This site on an N-acetyltransferase domain-containing protein poses a mixed chemical problem. A binder must cover aromatic and aliphatic side chains spread over helices, strands and loops, while accommodating the charged residues and backbone polar groups among them.

Target sequence: MESPTEPPTPSPFSLRVHSPGDMERITERHAQIYKQEYGWDEPFQKATAEVTSAFINHYDPAHERCWIAERDAEFLGCVMLVKHHAYENTARLRLLLVEPSARGLGVGRALVRQCAQFAREVGYARIRLWTTGVLASARHIYESEGYRMVREEELEAFGVRLVGQDWELVLYGSCGL

The starting design is a 66-residue minibinder with three helices and a short C-terminal tail: QSSELSEEYRAFMKLMRFLERNNPEAAEEIKEIRKKAPFMSDEEFKKFVEKYKYDFFRLLLNAFLA

Computed backbone of the complex, before any changes:
Amino acid sequence: MESPTEPPTPSPFSLRVHSPGDMERITERHAQIYKQEYGWDEPFQKATAEVTSAFINHYDPAHERCWIAERDAEFLGCVMLVKHHAYENTARLRLLLVEPSARGLGVGRALVRQCAQFAREVGYARIRLWTTGVLASARHIYESEGYRMVREEELEAFGVRLVGQDWELVLYGSCGL
Amino acid sequence: QSSELSEEYRAFMKLMRFLERNNPEAAEEIKEIRKKAPFMSDEEFKKFVEKYKYDFFRLLLNAFLA
């Protein structure tokens, strides 16, 4: 005598493709959250706006995508996948953000996983991303989703030492299987 | 021939190569800076870096936005 297996609990949020107005929201939320958590101000806001502007101005929906995580129309986070400028058959993951109030719900992992699913469907061989080593929670997400750090660079800028990390997920590649 | 300035210059050139590789929309401007920097005097170099530090920092942040 065994009880029936219960179905999995539904996710407390959903993912959707970006729509008009989302690039501005992404830019605003990045700027506010990073200012609050790291004290990063105008240069960071400009950097984020440049990324969102480049995405929409050069958007190729066959190979690129931005996802929004939401619950009851409330923005919970985002992620962007674009073509990598330097490597063939390679995507670049950008602008992973999770609202502080939504942390612990699995939003970041779901967004990163969605990037890999799309990248496989499109036919990319790999995903690359650059991040700074101080973002420990994002590092955990990448590791848990199968990314490996493939390069680390220490850079000095204006009296500040920053460690940049290049991470890679291989989606397929080795022939001979 | 200060070892401090040599290291500062080397770190700057490393930063410029990184920014050039990782900021495709700014790559031509960064390439021109990288070409000109070896011919700057020490005073010119320090003034140039101080003048543009926030622009370089912005590009660095852009590159690390994942």

All structures and outcomes here are model predictions, not experimental measurements. Mutations are always in the binder, and each variant is built on and compared with the best design so far.

## Variant 1

In F64W/L65M, F64 ends helix 3 against target W130, L162 and G164, while tail residue L65 lies against target F44, A47, T48 and L95. The computed result is weaker binding. W64 exchanges G164 for T132, and M65 keeps its packing but loses a backbone hydrogen bond to target R94, suggesting a slightly displaced tail.

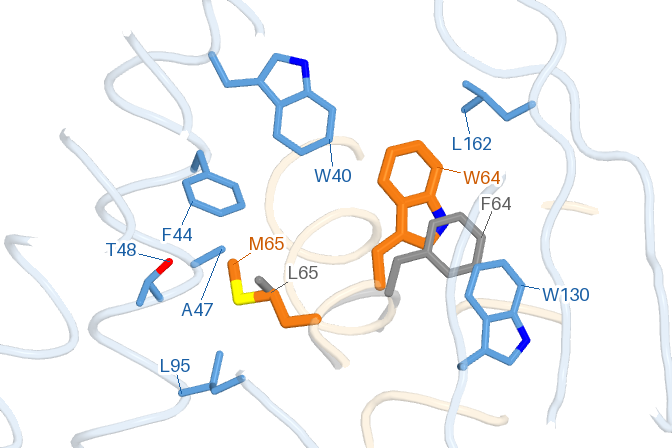
L65M and F64W near target F44, L95 and W130, with old side chains gray, new ones orange and target residues blue. Here and below, any dashes link polar atoms that lie close in one sampled model; the text goes by what most predictions agree on, which may be fewer bonds.

## Variant 2

F18Y/E25D alters F18, which rests on target W130 and L155 from helix 1, and E25, peripheral in helix 2. Predicted binding is judged far worse. Y18 hydrogen-bonds to W130, but binder A66 loses its backbone bond to target L96. The added hydrogen bond evidently does not compensate.

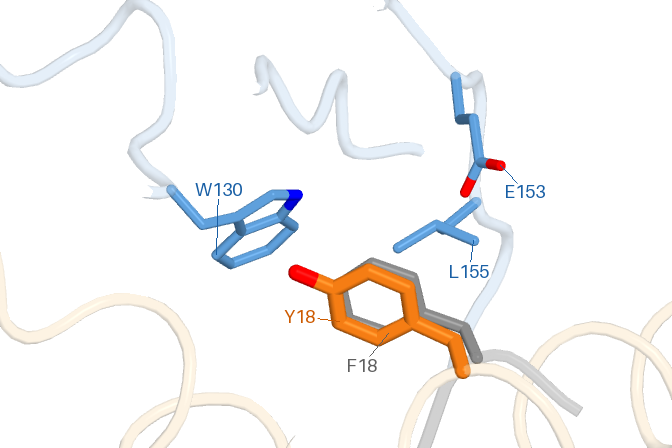
F18Y beside target W130, E153 and L155.

## Variant 3

F57L/L60W changes helix 3, where F57 grazes target P43, F158 and L162, and L60 contacts L162. The variant shows greatly reduced binding in the model. No reliable placement emerges. Tryptophan may be too bulky at 60, though contacts cannot confirm this.

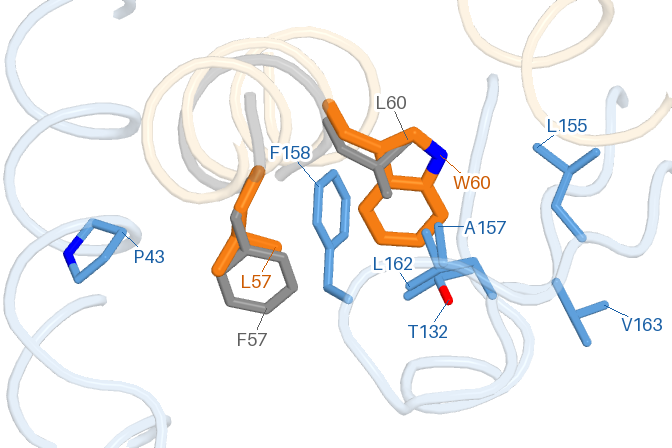
L60W and F57L near target P43, F158 and L162.

## Variant 4

F57R/A66V replaces the same F57 and terminal A66, which touches target L129 and pairs its backbone with target L96. The pair is predicted to be strongly unfavorable. The binding mode becomes uncertain; a charge among nonpolar groups or a crowded terminus could be responsible.

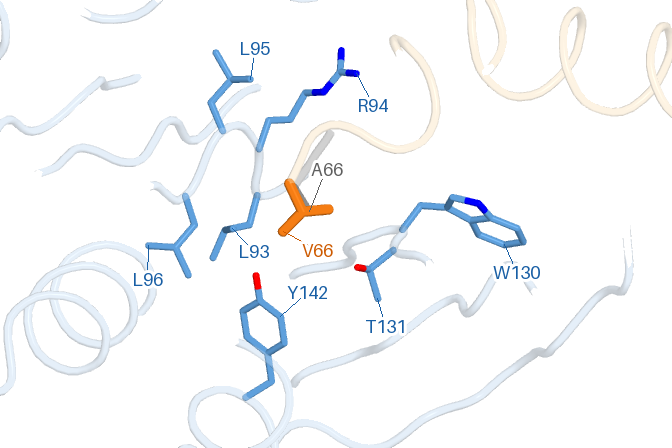
A66V near target L95, L96 and W130.

## Variant 5

In K14V/L15F/K53R, K14 hydrogen-bonds to the backbone of target E154, L15 skirts target residues 155–158, and K53 leans on target F158. Predicted affinity declines sharply. The complex is poorly defined, leaving no dependable contacts to explain why.

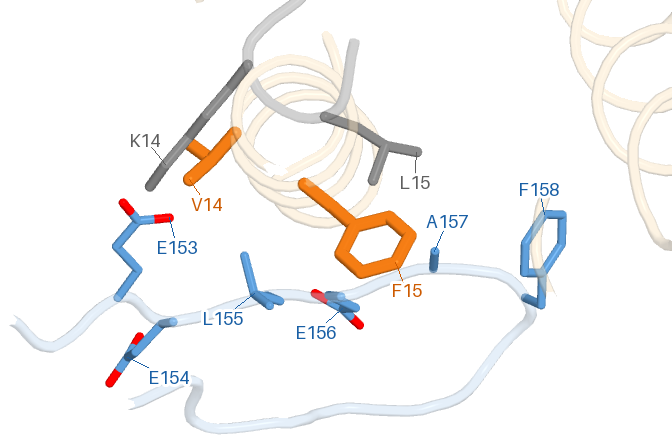
L15F and K14V along target E154, L155 and F158.

## Variant 6

L61F/A63V changes helix 3 residues L61, which meets target W40, P43 and F44, and A63, whose backbone hydrogen-bonds to target R92. With these introduced, computed affinity rises. F61 keeps the same partners, and V63 retains the bond while reaching target W130. Binder F12, L15 and Y54 also gain contacts. Fuller nonpolar coverage of the aromatic surfaces probably helps, though neither mutation is tested alone. Both are carried forward.

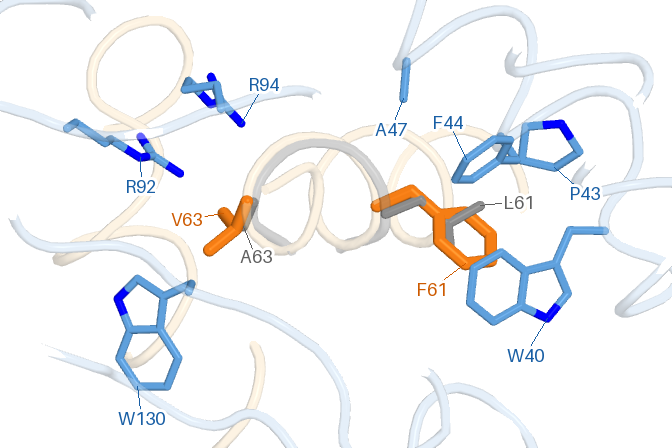
L61F and A63V with target W40, F44, R92 and W130.

## Variant 7

In L15Y/F64L, L15 now contacts target A157 and F158, and F64 covers target W130, T131, L162 and G164. The calculation gives much weaker binding. With no trustworthy placement, the loss cannot be assigned to either mutation, although variant 5 also carries an aromatic residue at 15.

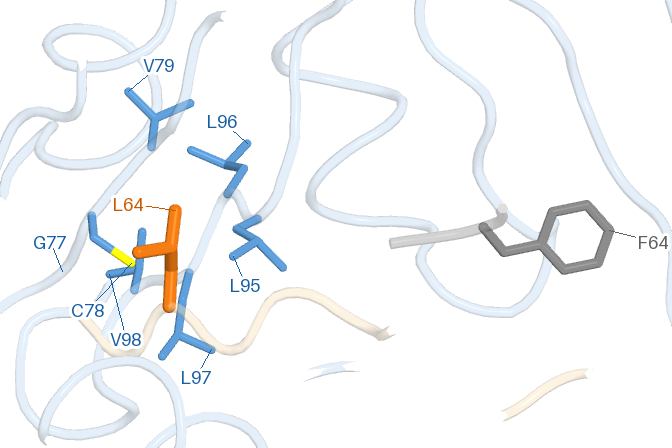
F64L, with the variant superposed on the earlier design's pose, near target V79, L95 and L96.

## Variant 8

V49F/V63Q replaces V49, in helix 3 against target F158, and V63, against target W130. Modelled binding is judged worse. F49 still meets F158, but Q63 leaves W130 and keeps only the backbone bond to target R92. Binder K14 also releases target E154. A polar amide may cover the indole less well than valine.

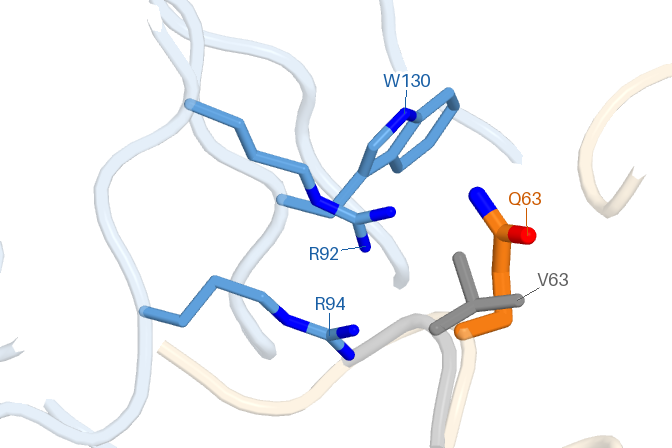
V63Q beside target R92, R94 and W130.

## Variant 9

L60F/V63T changes L60, on target L162, and V63, on target W130. The variant shows much lower predicted binding. F60 retains L162, but T63 loses W130, and binder L65 loses its hydrogen bond to target R94. Threonine resembles valine in shape, so polarity may matter at 63, although the larger F60 could also contribute.

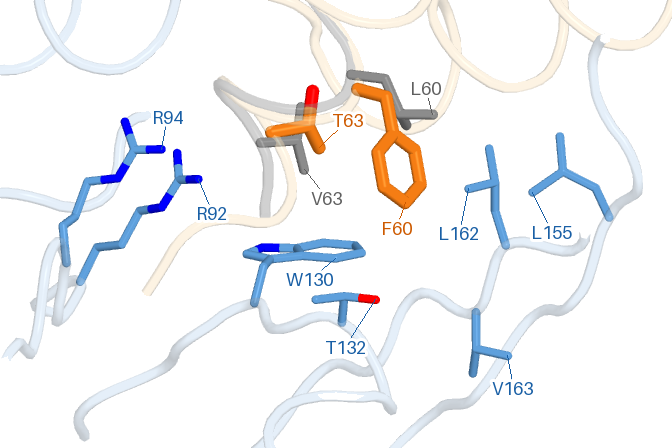
V63T and L60F near target R92, W130 and L162.

## Variant 10

In F18L/Y54W, F18 spans target W130, E153 and L155, and Y54 touches target P43 from helix 3. The combination is computed to be highly unfavorable. W54 keeps P43, while L18 no longer reaches E153, and binder F12, L15 and F57 lose contacts around target A157 and F158. Leucine may fill the space less completely than a ring.

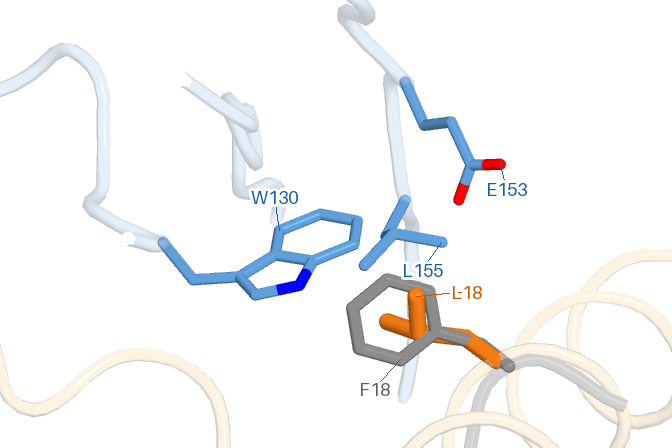
F18L against target W130, E153 and L155.

## Variant 11

F61L/F64N alters F61, on target W40, P43 and F44, and F64, on the patch around target W130 and L162. Predicted affinity drops steeply. Both new side chains make only glancing contact, and binder N22 loses its hydrogen bond to W130. Leucine at 61 packs well in the starting design, so the small, polar N64 is the likelier cause.

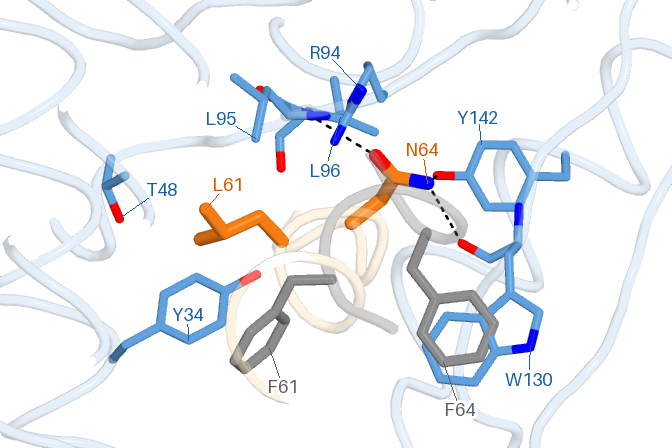
F64N and F61L, with the old binder superposed on the new pose, near target R94, L95 and W130.

## Variant 12

In F12Y/L65W, F12 meets target F158 from helix 1, and L65 nestles among target F44, A47, T48 and L95. With these mutations, modelled affinity falls greatly. Y12 adds a hydrogen bond to the F158 backbone, but W65 loses A47, T48 and the backbone bonds to target R94 and L95. The indole probably cannot sit where leucine does.

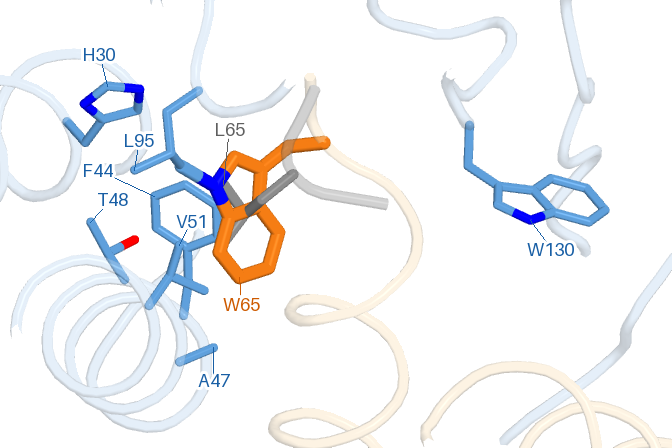
L65W among target F44, A47, T48 and L95.

## Variant 13

R58E/N62D changes two helix 3 residues: R58 forms a salt bridge with target E50, and N62 hydrogen-bonds to target R94. The prediction is far weaker binding. D62 gains a salt bridge with R94, but E58 now faces the like-charged E50. Replacing attraction with repulsion plausibly outweighs the new ion pair.

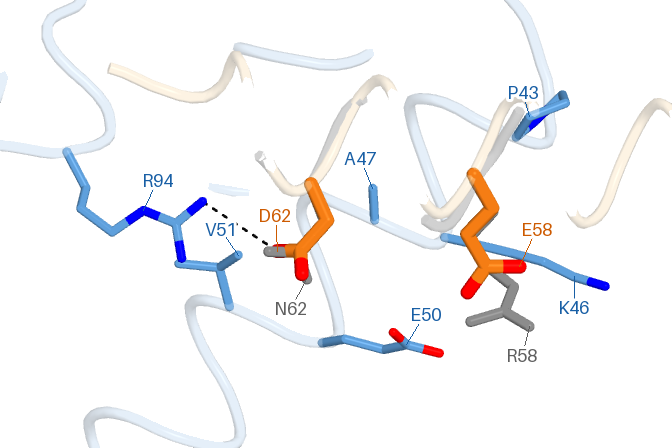
R58E and N62D with target K46, E50 and R94.

## Variant 14

R58M/V63D replaces R58, which lies along target P43, K46 and A47 while pairing with E50, and V63, on target W130. Computed binding is judged much worse. The model finds no convincing arrangement. Methionine cannot form the salt bridge, and aspartate would put charge against the indole; either may contribute.

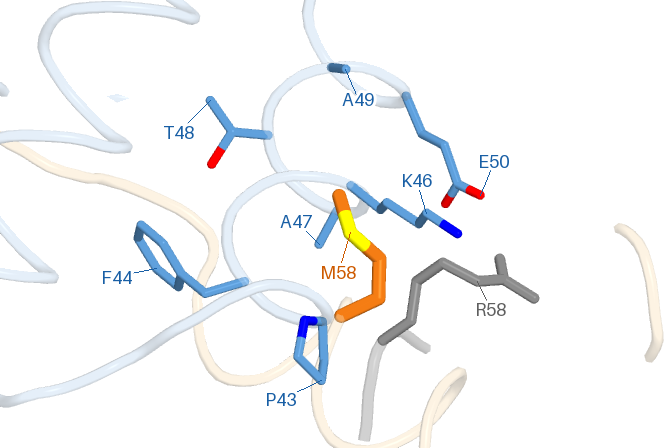
R58M, with the variant superposed on the earlier design's pose, near target K46, A47 and E50.

## Variant 15

K53Q/F57M/F64L changes helix 3. K53 touches target F158, F57 spans target P43, A157, F158 and V160, and F64 covers target W130, T131, L162 and G164. The variant shows improved binding in the prediction, and all three mutations are carried forward.

Q53 keeps F158, M57 gives up only A157, and L64 retains just W130. Meanwhile, binder F61 reaches L162, and binder A66 gains packing on T131 and a backbone bond to W130. Smaller side chains may let the helix end and tail settle more closely. F64L also appears in variant 7, so its effect apparently depends on the accompanying mutations.

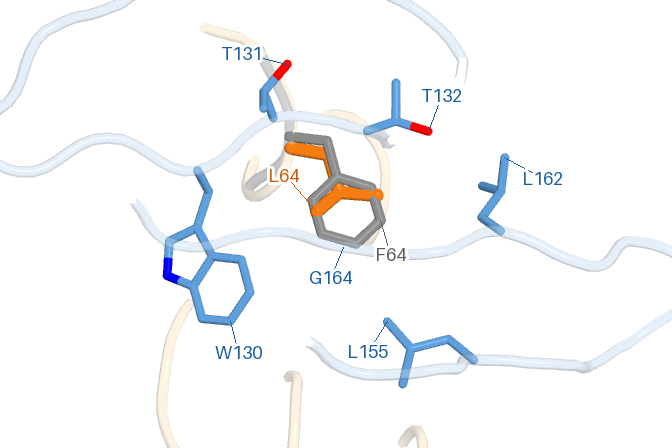
F64L near target W130, T131, L162 and G164.

## Variant 16

In A11Q/V49Y/R58M, A11 grazes target E156 from helix 1, V49 contacts target F158, and R58 pairs with target E50. The set is predicted to be very unfavorable. Q11 finds no stable partner, Y49 hardly reaches F158, and M58 keeps only target K46. Binder L64 also leaves target W130. Losing the salt bridge may loosen helix 3.

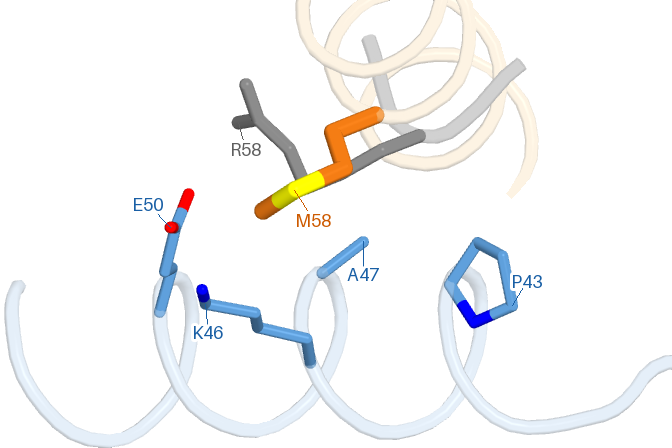
R58M beside target P43, K46, A47 and E50.

## Variant 17

A11Q/V49Y again replaces A11, near target E156, and V49, on target F158, but retains R58. Computed affinity declines. Q11 contacts E156, and Y49 both touches F158 and hydrogen-bonds to its backbone, so the contacts do not explain the loss. The decline is smaller than in variant 16, which differs only by R58M, supporting a contribution from the arginine.

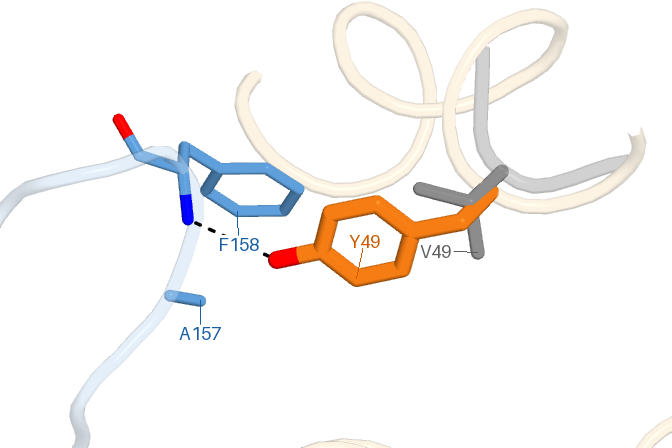
V49Y beside target A157 and F158.

## What the predictions favor

The best design overall is variant 15, which carries K53Q/F57M/L61F/A63V/F64L. It is predicted to bind far better than the start, with a confidently modelled interface.

Final sequence: QSSELSEEYRAFMKLMRFLERNNPEAAEEIKEIRKKAPFMSDEEFKKFVEKYQYDFMRLLFNVLLA

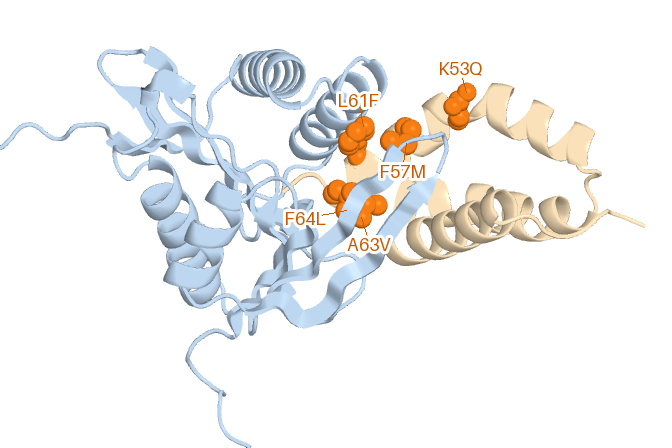
The final complex, with the target pale blue, the binder pale orange and side chains that differ from the start as orange spheres.

Helix 3 and the tail carry most of the interface. The predictions favor an aromatic ring at binder 61 against target W40, P43 and F44, a compact nonpolar residue at 63 on target W130, and arginine at 58 opposite target E50. Position 64 suits a hydrophobic residue, with leucine favored in the company of Q53 and M57. L65 and a small residue at 66 let the tail hydrogen-bond along the target backbone. From helix 1, F18 and N22 engage target W130, while binder F12, L15, V49 and F56 surround target F158.

The predictions disfavor removing or reversing the charge at 58, polar residues at 63 or 64, and aromatic replacements at 15, 49, 60 or 65. Most of these preferences are inferred from combined mutations. Across the series, an added hydrogen bond or salt bridge does not by itself ensure better predicted binding.